# Fitting a minibinder to the tRNA-binding domain of phenylalanine–tRNA ligase

The binder covers a surface built mostly from loops, where hydrophobic side chains lie among exposed backbone groups and a few acidic residues. This surface belongs to the target, the tRNA-binding domain of the Helicobacter pylori phenylalanine–tRNA ligase beta subunit.

Target sequence: CIAPKNVVVGKILEKAPHKNAEKLSVCQVDVGKEVLQIVCGAKNVAPNQFVPVALNGALIGSTTIAKTELRGVESHGMICSSIELGFPKINDGILELDESVGELVLGKELN

Starting binder, 64 residues: LSPAERRRRVREQIQRLNREEAKKNPAAKEWQKAFDRLLRENGGKMSEMFLRLFLREFRLFLRR

This is the structural model for those sequences.
Amino acid sequence: CIAPKNVVVGKILEKAPHKNAEKLSVCQVDVGKEVLQIVCGAKNVAPNQFVPVALNGALIGSTTIAKTELRGVESHGMICSSIELGFPKINDGILELDESVGELVLGKELN
Amino acid sequence: LSPAERRRRVREQIQRLNREEAKKNPAAKEWQKAFDRLLRENGGKMSEMFLRLFLREFRLFLRR
């Protein structure tokens, strides 16, 4: 496993149902310099959450994150779970950040 | 405390907790393996935020 690079602090601003996939959400995520549209299948995404965001170019496992289209909707990055950060699996959702891990500055590298 | 000392203390807390819990719970061994791998792959250079996040998640796992 490669240690996470290009994974930054982001904030979910909005969540909307995916028009073509019942189990997906379309999120607008603030990463400091910009707001990214990211399609996510986790059930626990919600507005105002701080989350780890793998930007395009991030290597997660053996996969390089890139702009993609999921059932007709563009996705620019990935909201991370514990597995994507190299931790053991804890649950089936994204990992939520809070101040216990430090100051949450949008766009700051997690690592 | 200096930033380097804070990172060192969190790293040591994780390592101590790993050693203690791996004896009690085979599932906790996966956390030790994950941490050792992360250390190797980062050349021992992980941010305080990343280390604290690992520790938080490990502690949450142990409470379940």

Every structure and binding outcome here comes from computational prediction rather than measurement. Each round makes several swaps in the best binder so far, called the template, and is judged against it.

## Helices 2 and 3

Problem: What do N42S in helix 2, and F50L and R52K in helix 3, do in round 1?

Solution: They are predicted to be harmless, and the template stays. Ser42 keeps the hydrogen bond to target Asn111 but loses target Ala3. The smaller Leu50 retains the target's Pro4, Phe87 and Asn111 while giving up its Leu85 and Leu110. Lys52 rests against target Val101, as arginine does.

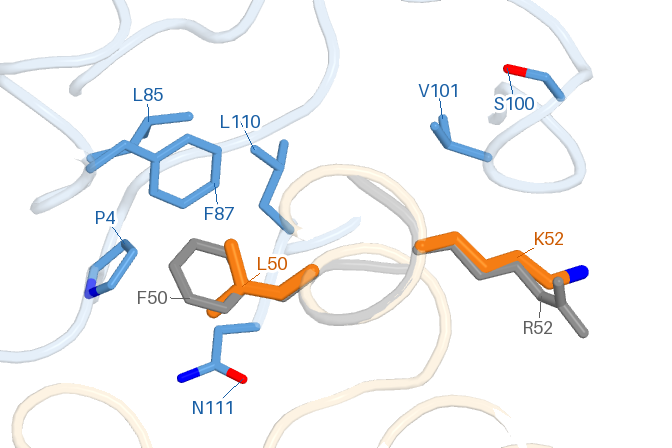
F50L and R52K near target Pro4, Phe87 and Val101, with old side chains gray, new ones orange and target residues blue. Each close-up shows one of several predicted models, with close polar atoms joined by dashes; the text goes by what most predictions agree on, which may be fewer bonds.

Problem: How do L51Q, R52K and F61W, all in helix 3, fare in round 2?

Solution: They are expected to enhance affinity, and this design becomes the template. Trp61 reaches target Ile90, where phenylalanine has no lasting contact, although binder Trp31 and Glu57 lose that partner. Lys52 keeps target Val101, and position 51 stays off the interface. Binder Phe50 also gains a backbone hydrogen bond with target Leu110. The larger ring at 61 may contribute, but its effect is not isolated.

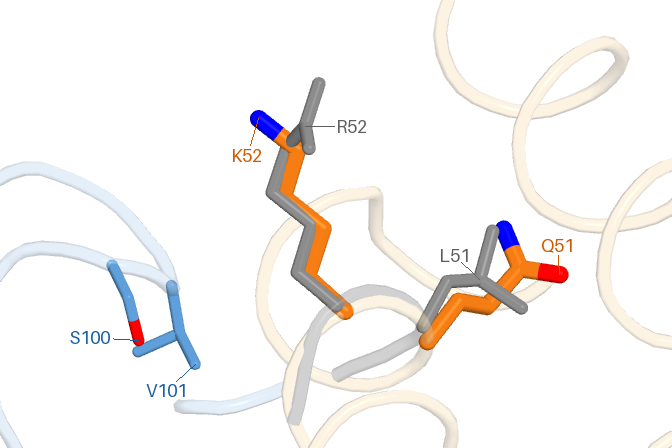
R52K and L51Q, with target Ser100 and Val101.

Problem: What follows when round 3 shortens two helix 2 side chains with E41G and N42S?

Solution: The pair is predicted to be slightly helpful and is carried forward. Gly41 gives up packing against target Cys1, while Ser42 loses the hydrogen bond to target Asn111 and only grazes target Ala3. Binder Trp31 and Glu57 regain target Ile90 as Trp61 leaves it. These contacts do not clearly explain the gain.

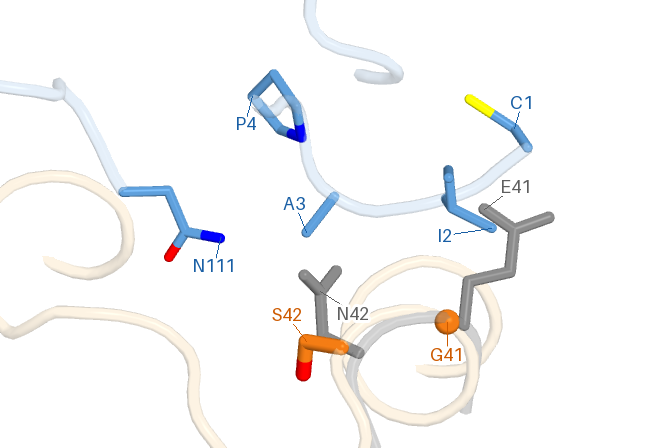
E41G and N42S beside target Cys1, Ala3 and Asn111.

Problem: Round 4 combines W31F, R37Y and S42Y in helix 2 with F54E in helix 3. What happens?

Solution: Affinity is expected to fall sharply, so the template stands. The variant has no reliable placement on the target. In the template, Trp31 and Phe54 both lie against target Phe87. Putting a charged glutamate beside that ring is plausibly costly, though any of the swaps could share the blame.

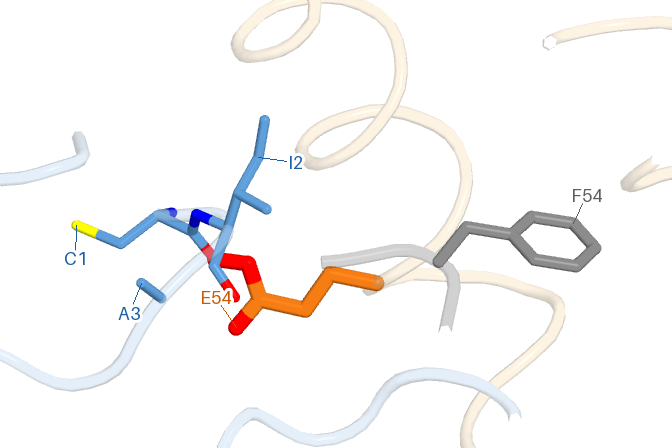
F54E, with the old binder overlaid on the new pose, and target Cys1, Ile2 and Ala3.

## The connecting loop and both ends of helix 3

Problem: What comes of K45N in the loop and L60K in helix 3 in round 5?

Solution: Predicted affinity is about unchanged, and neither is adopted. Either side chain at 45 only brushes target Asn111. Lys60 just reaches target Ile90, where leucine has no lasting contact. Both positions appear peripheral.

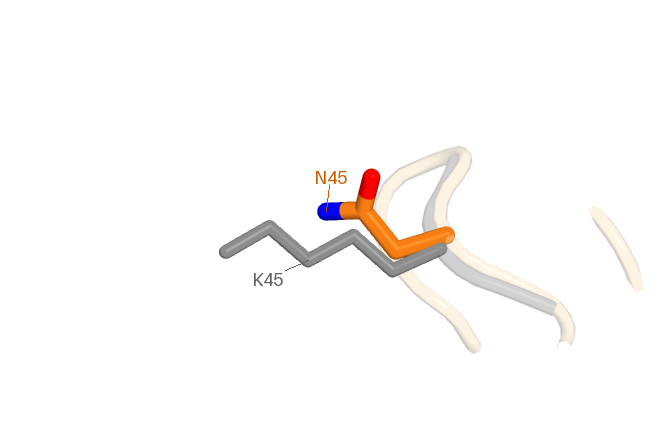
The K45N swap, with no target residue near enough to draw.

Problem: How does the binder respond in round 6 to F50L, W61F and, at its last residue, R64Q?

Solution: The set is predicted to be harmless, leaving the template in place. Leu50 again sheds target Leu85 and Leu110. Phe61 skims target Ile90, and Gln64 packs against that residue without arginine's hydrogen bond to its backbone. A restored bond from binder Ser42 to target Asn111 may offset the losses.

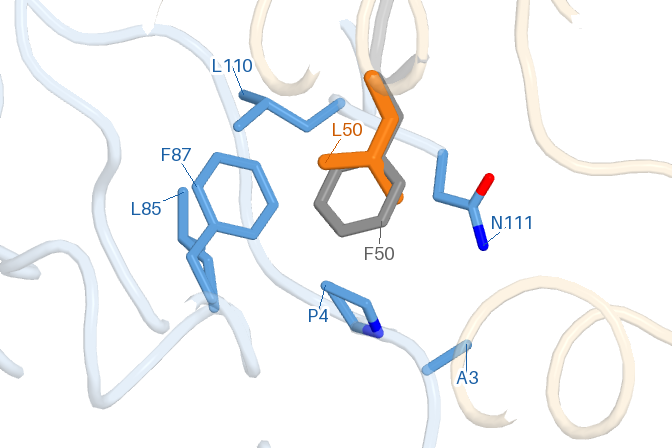
F50L among target Pro4, Leu85, Phe87 and Leu110.

Problem: What if round 7 brings K45N, F50L, L60K and R64Q together?

Solution: No real change in affinity is expected, and the template remains. Asn45 has no lasting target contact, and Leu50 keeps its smaller footprint. Lys60 packs against target Ile90, presumably through the hydrocarbon part of its side chain, while Gln64 hydrogen-bonds to that residue's backbone.

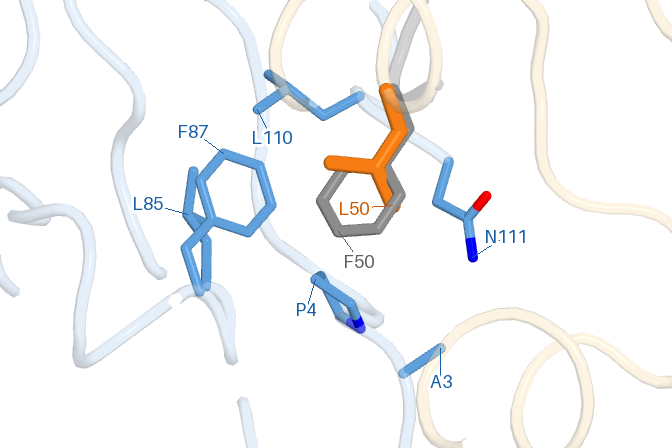
F50L, with target Ala3, Pro4, Phe87 and Asn111.

Problem: In round 8, what does A22V in helix 1 do alongside F50L, L60K and R64Q?

Solution: The combination is expected to enhance affinity slightly and becomes the template. Leu50 holds the target's Pro4, Phe87 and Asn111, while Lys60 and Gln64 merely graze its Ile90. Binder Trp61 returns to Ile90, and Ser42 bonds to target Asn111, but both also happen in round 7. Position 22 makes no steady target contact before or after, so the contacts leave this small gain unexplained.

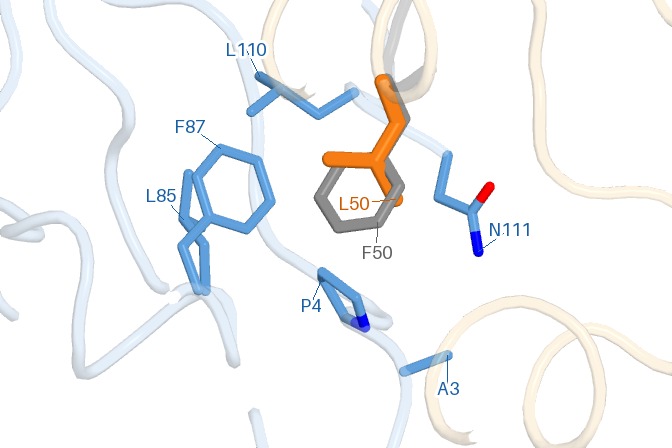
F50L, shown with target Leu85, Phe87, Leu110 and Asn111.

## Helix 2 and the rim of the interface

Problem: What is the effect of E30Y in helix 2 and M46T in the loop in round 9?

Solution: They are predicted to be harmful and are dropped. Before and after, position 30 only brushes target Pro88, and position 46 target Asn111. Elsewhere, binder Leu38 loses target Gly86 and Phe87, and Trp61 loses target Ile90, which suggests an indirect cost through shifted packing.

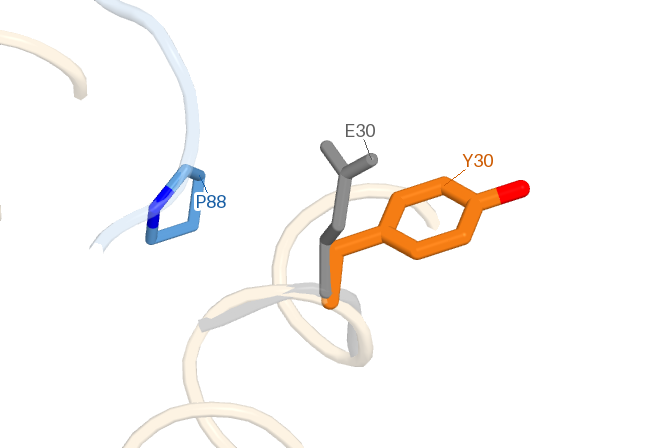
E30Y beside target Pro88.

Problem: Where do D36E and G41A, both in helix 2, lead in round 10?

Solution: The swaps are predicted to be harmless, but are not kept. Position 36 remains off the interface. Alanine's methyl group packs against target Ile2 and Ala3, where glycine scarcely reaches. Meanwhile binder Leu38 trades target Ala3 and Gly86 for Pro4, so gains and losses may cancel.

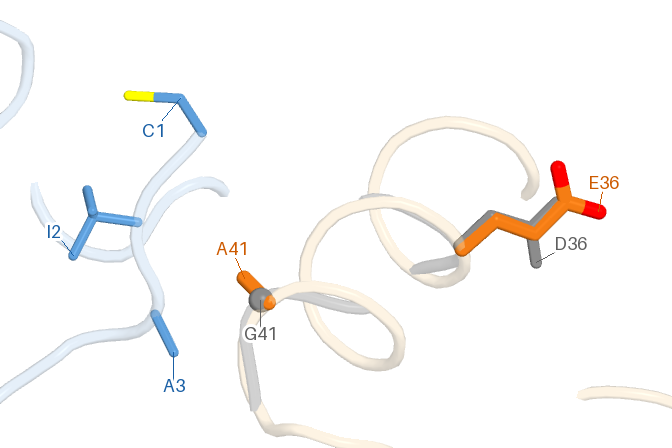
G41A and D36E, with target Cys1, Ile2 and Ala3.

Problem: Round 11 joins M46Q in the loop to K60Y and W61V in helix 3. How does it fare?

Solution: It is expected to reduce affinity greatly and is set aside. Gln46 grazes target Asn111 as methionine does, and both Tyr60 and Val61 meet target Ile90. Binder Ser42 loses its bond to Asn111, but the contacts hardly explain so large a drop. Valine's smaller size and weaker helix preference may play a part.

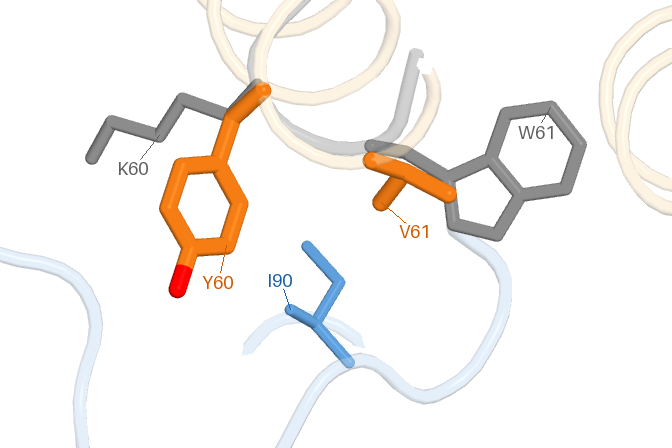
W61V and K60Y next to target Ile90.

## Around the start of helix 3

Problem: What do K33R in helix 2, and M49F and R56Q in helix 3, bring in round 12?

Solution: Predicted affinity stays about level, and the template is retained. Position 33 has no steady target partner. Phe49 leaves target Val9 but adds the target's Leu97, Gly102 and Leu104. Gln56 gives up arginine's salt bridge to target Asp98 and its bond to the target Glu96 backbone, instead bonding to the target's Ser100 and touching its Val101. Broader hydrophobic packing may compensate for the lost charge pair.

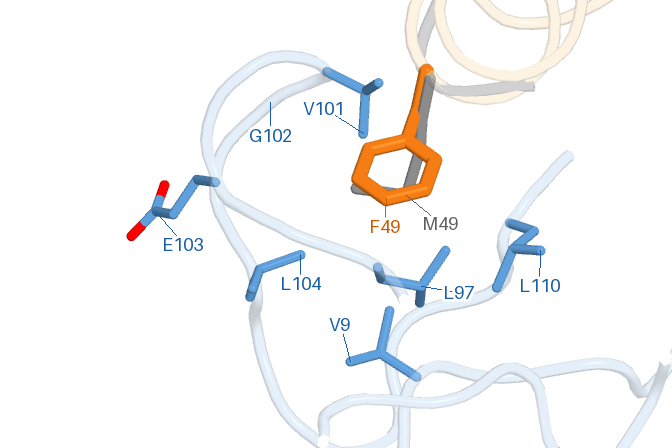
M49F among target Val9, Leu97, Val101, Leu104 and Leu110.

Problem: How do E30W, the loop swaps M46L and S47L, and M49F perform in round 13?

Solution: They are predicted to be very harmful and are discarded. The binder sits differently, with Trp30 off the target, Leu46 on target Ile2 and Ala3, and Phe49 away from target Val9 and Leu110. Leu47 lies against target Phe87, without serine's hydrogen bonds to target Leu110 and Asn111. Since M49F is tolerated in round 12, the lost serine is a likelier cause, though unproven.

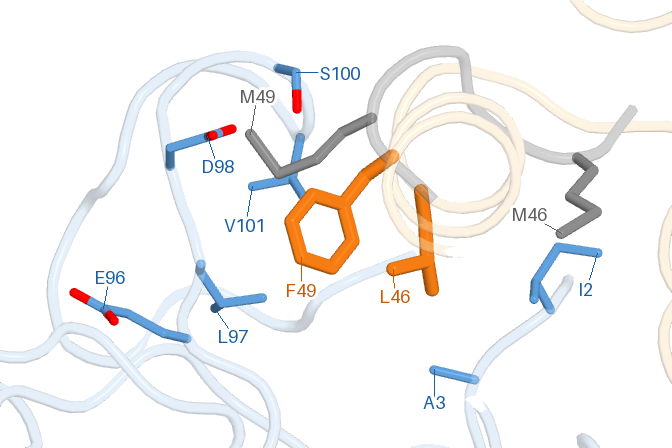
M49F and M46L, with the old binder overlaid on the new pose, near target Ile2, Ala3, Leu97 and Val101.

Problem: What results from A34L in helix 2 and S47Y in the loop in round 14?

Solution: A large loss of affinity is expected, and the template holds. No dependable bound arrangement emerges. In the template, Ala34 sits against target Pro88, and the Ser47 hydroxyl bonds to the backbone of target Leu110. Bulkier side chains may not fit at one or both sites.

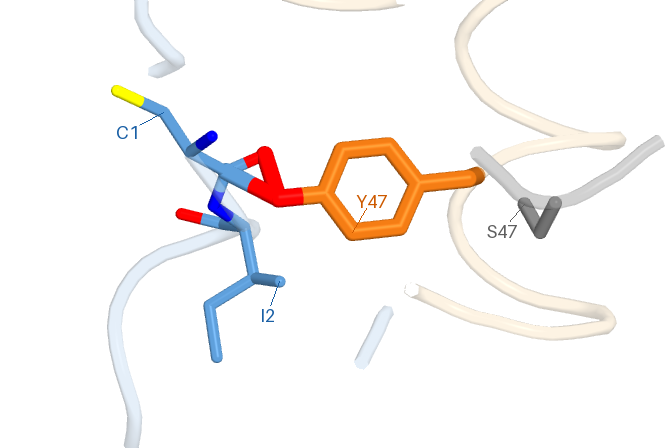
S47Y, with the old binder superimposed on the new pose, and target Cys1 and Ile2.

Problem: What about S47Q in the loop, L53Y in helix 3 and Q64Y at the tail in round 15?

Solution: This set is predicted to be strongly harmful and is not adopted. Its position on the target is uncertain. It removes both Ser47 and Leu53, which in the template nestles among the target's Phe87, Leu95, Leu97 and Val101. A larger, more polar tyrosine may suit that patch poorly, but the swaps cannot be separated.

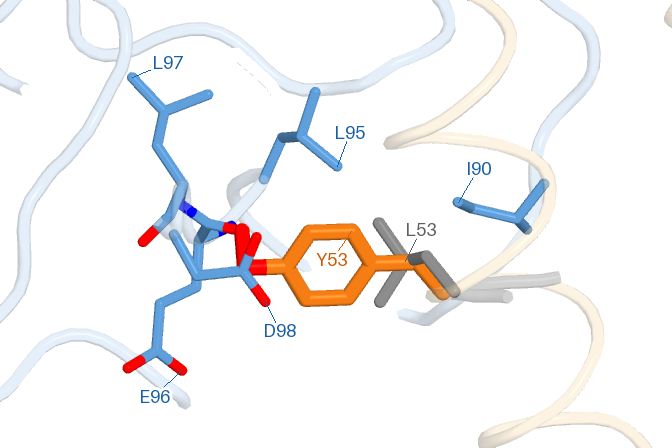
L53Y, with the old binder laid over the new pose, near target Ile90, Leu95 and Leu97.

## What this target wants from a binder

The best design is the round 8 template, predicted to bind far better than the start. It carries A22V, E41G, N42S, F50L, L51Q, R52K, L60K, F61W and R64Q.

Final binder: LSPAERRRRVREQIQRLNREEVKKNPAAKEWQKAFDRLLRGSGGKMSEMLQKLFLREFRKWLRQ

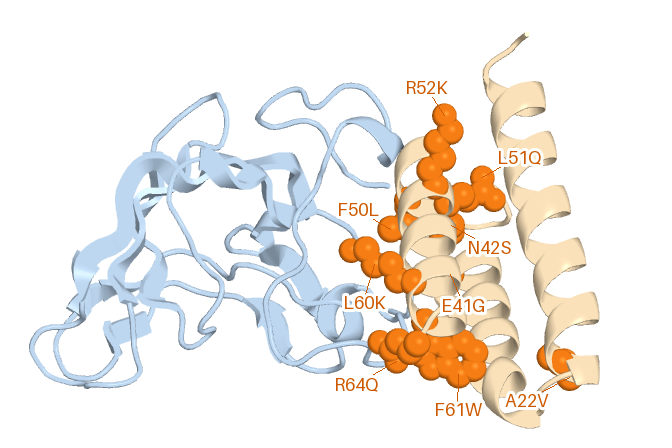
The whole final complex, with the target pale blue, the binder pale orange and side chains that differ from the start as orange spheres.

The predictions favor a hydrophobic face around target Phe87, formed by binder Leu38, Leu53, Phe54 and either leucine or phenylalanine at 50. Binder Trp31 and Ala34 cover target Pro88, Trp61 meets target Ile90, and Met49 lies among the target's Val9, Val101 and Leu110.

They also favor serine at binder position 47, hydrogen-bonded to the target's last two residues. Every variant replacing it fares far worse, though always alongside other swaps. Binder Arg56 pairs with target Asp98, but glutamine is tolerated there in a variant that also has Phe49. Small residues suffice at binder positions 41 and 42.

On the evidence of combined swaps, the predictions argue against bulk at binder positions 34 and 47, tyrosine at 53, a charge at 54, and tyrosine at 60 together with valine at 61.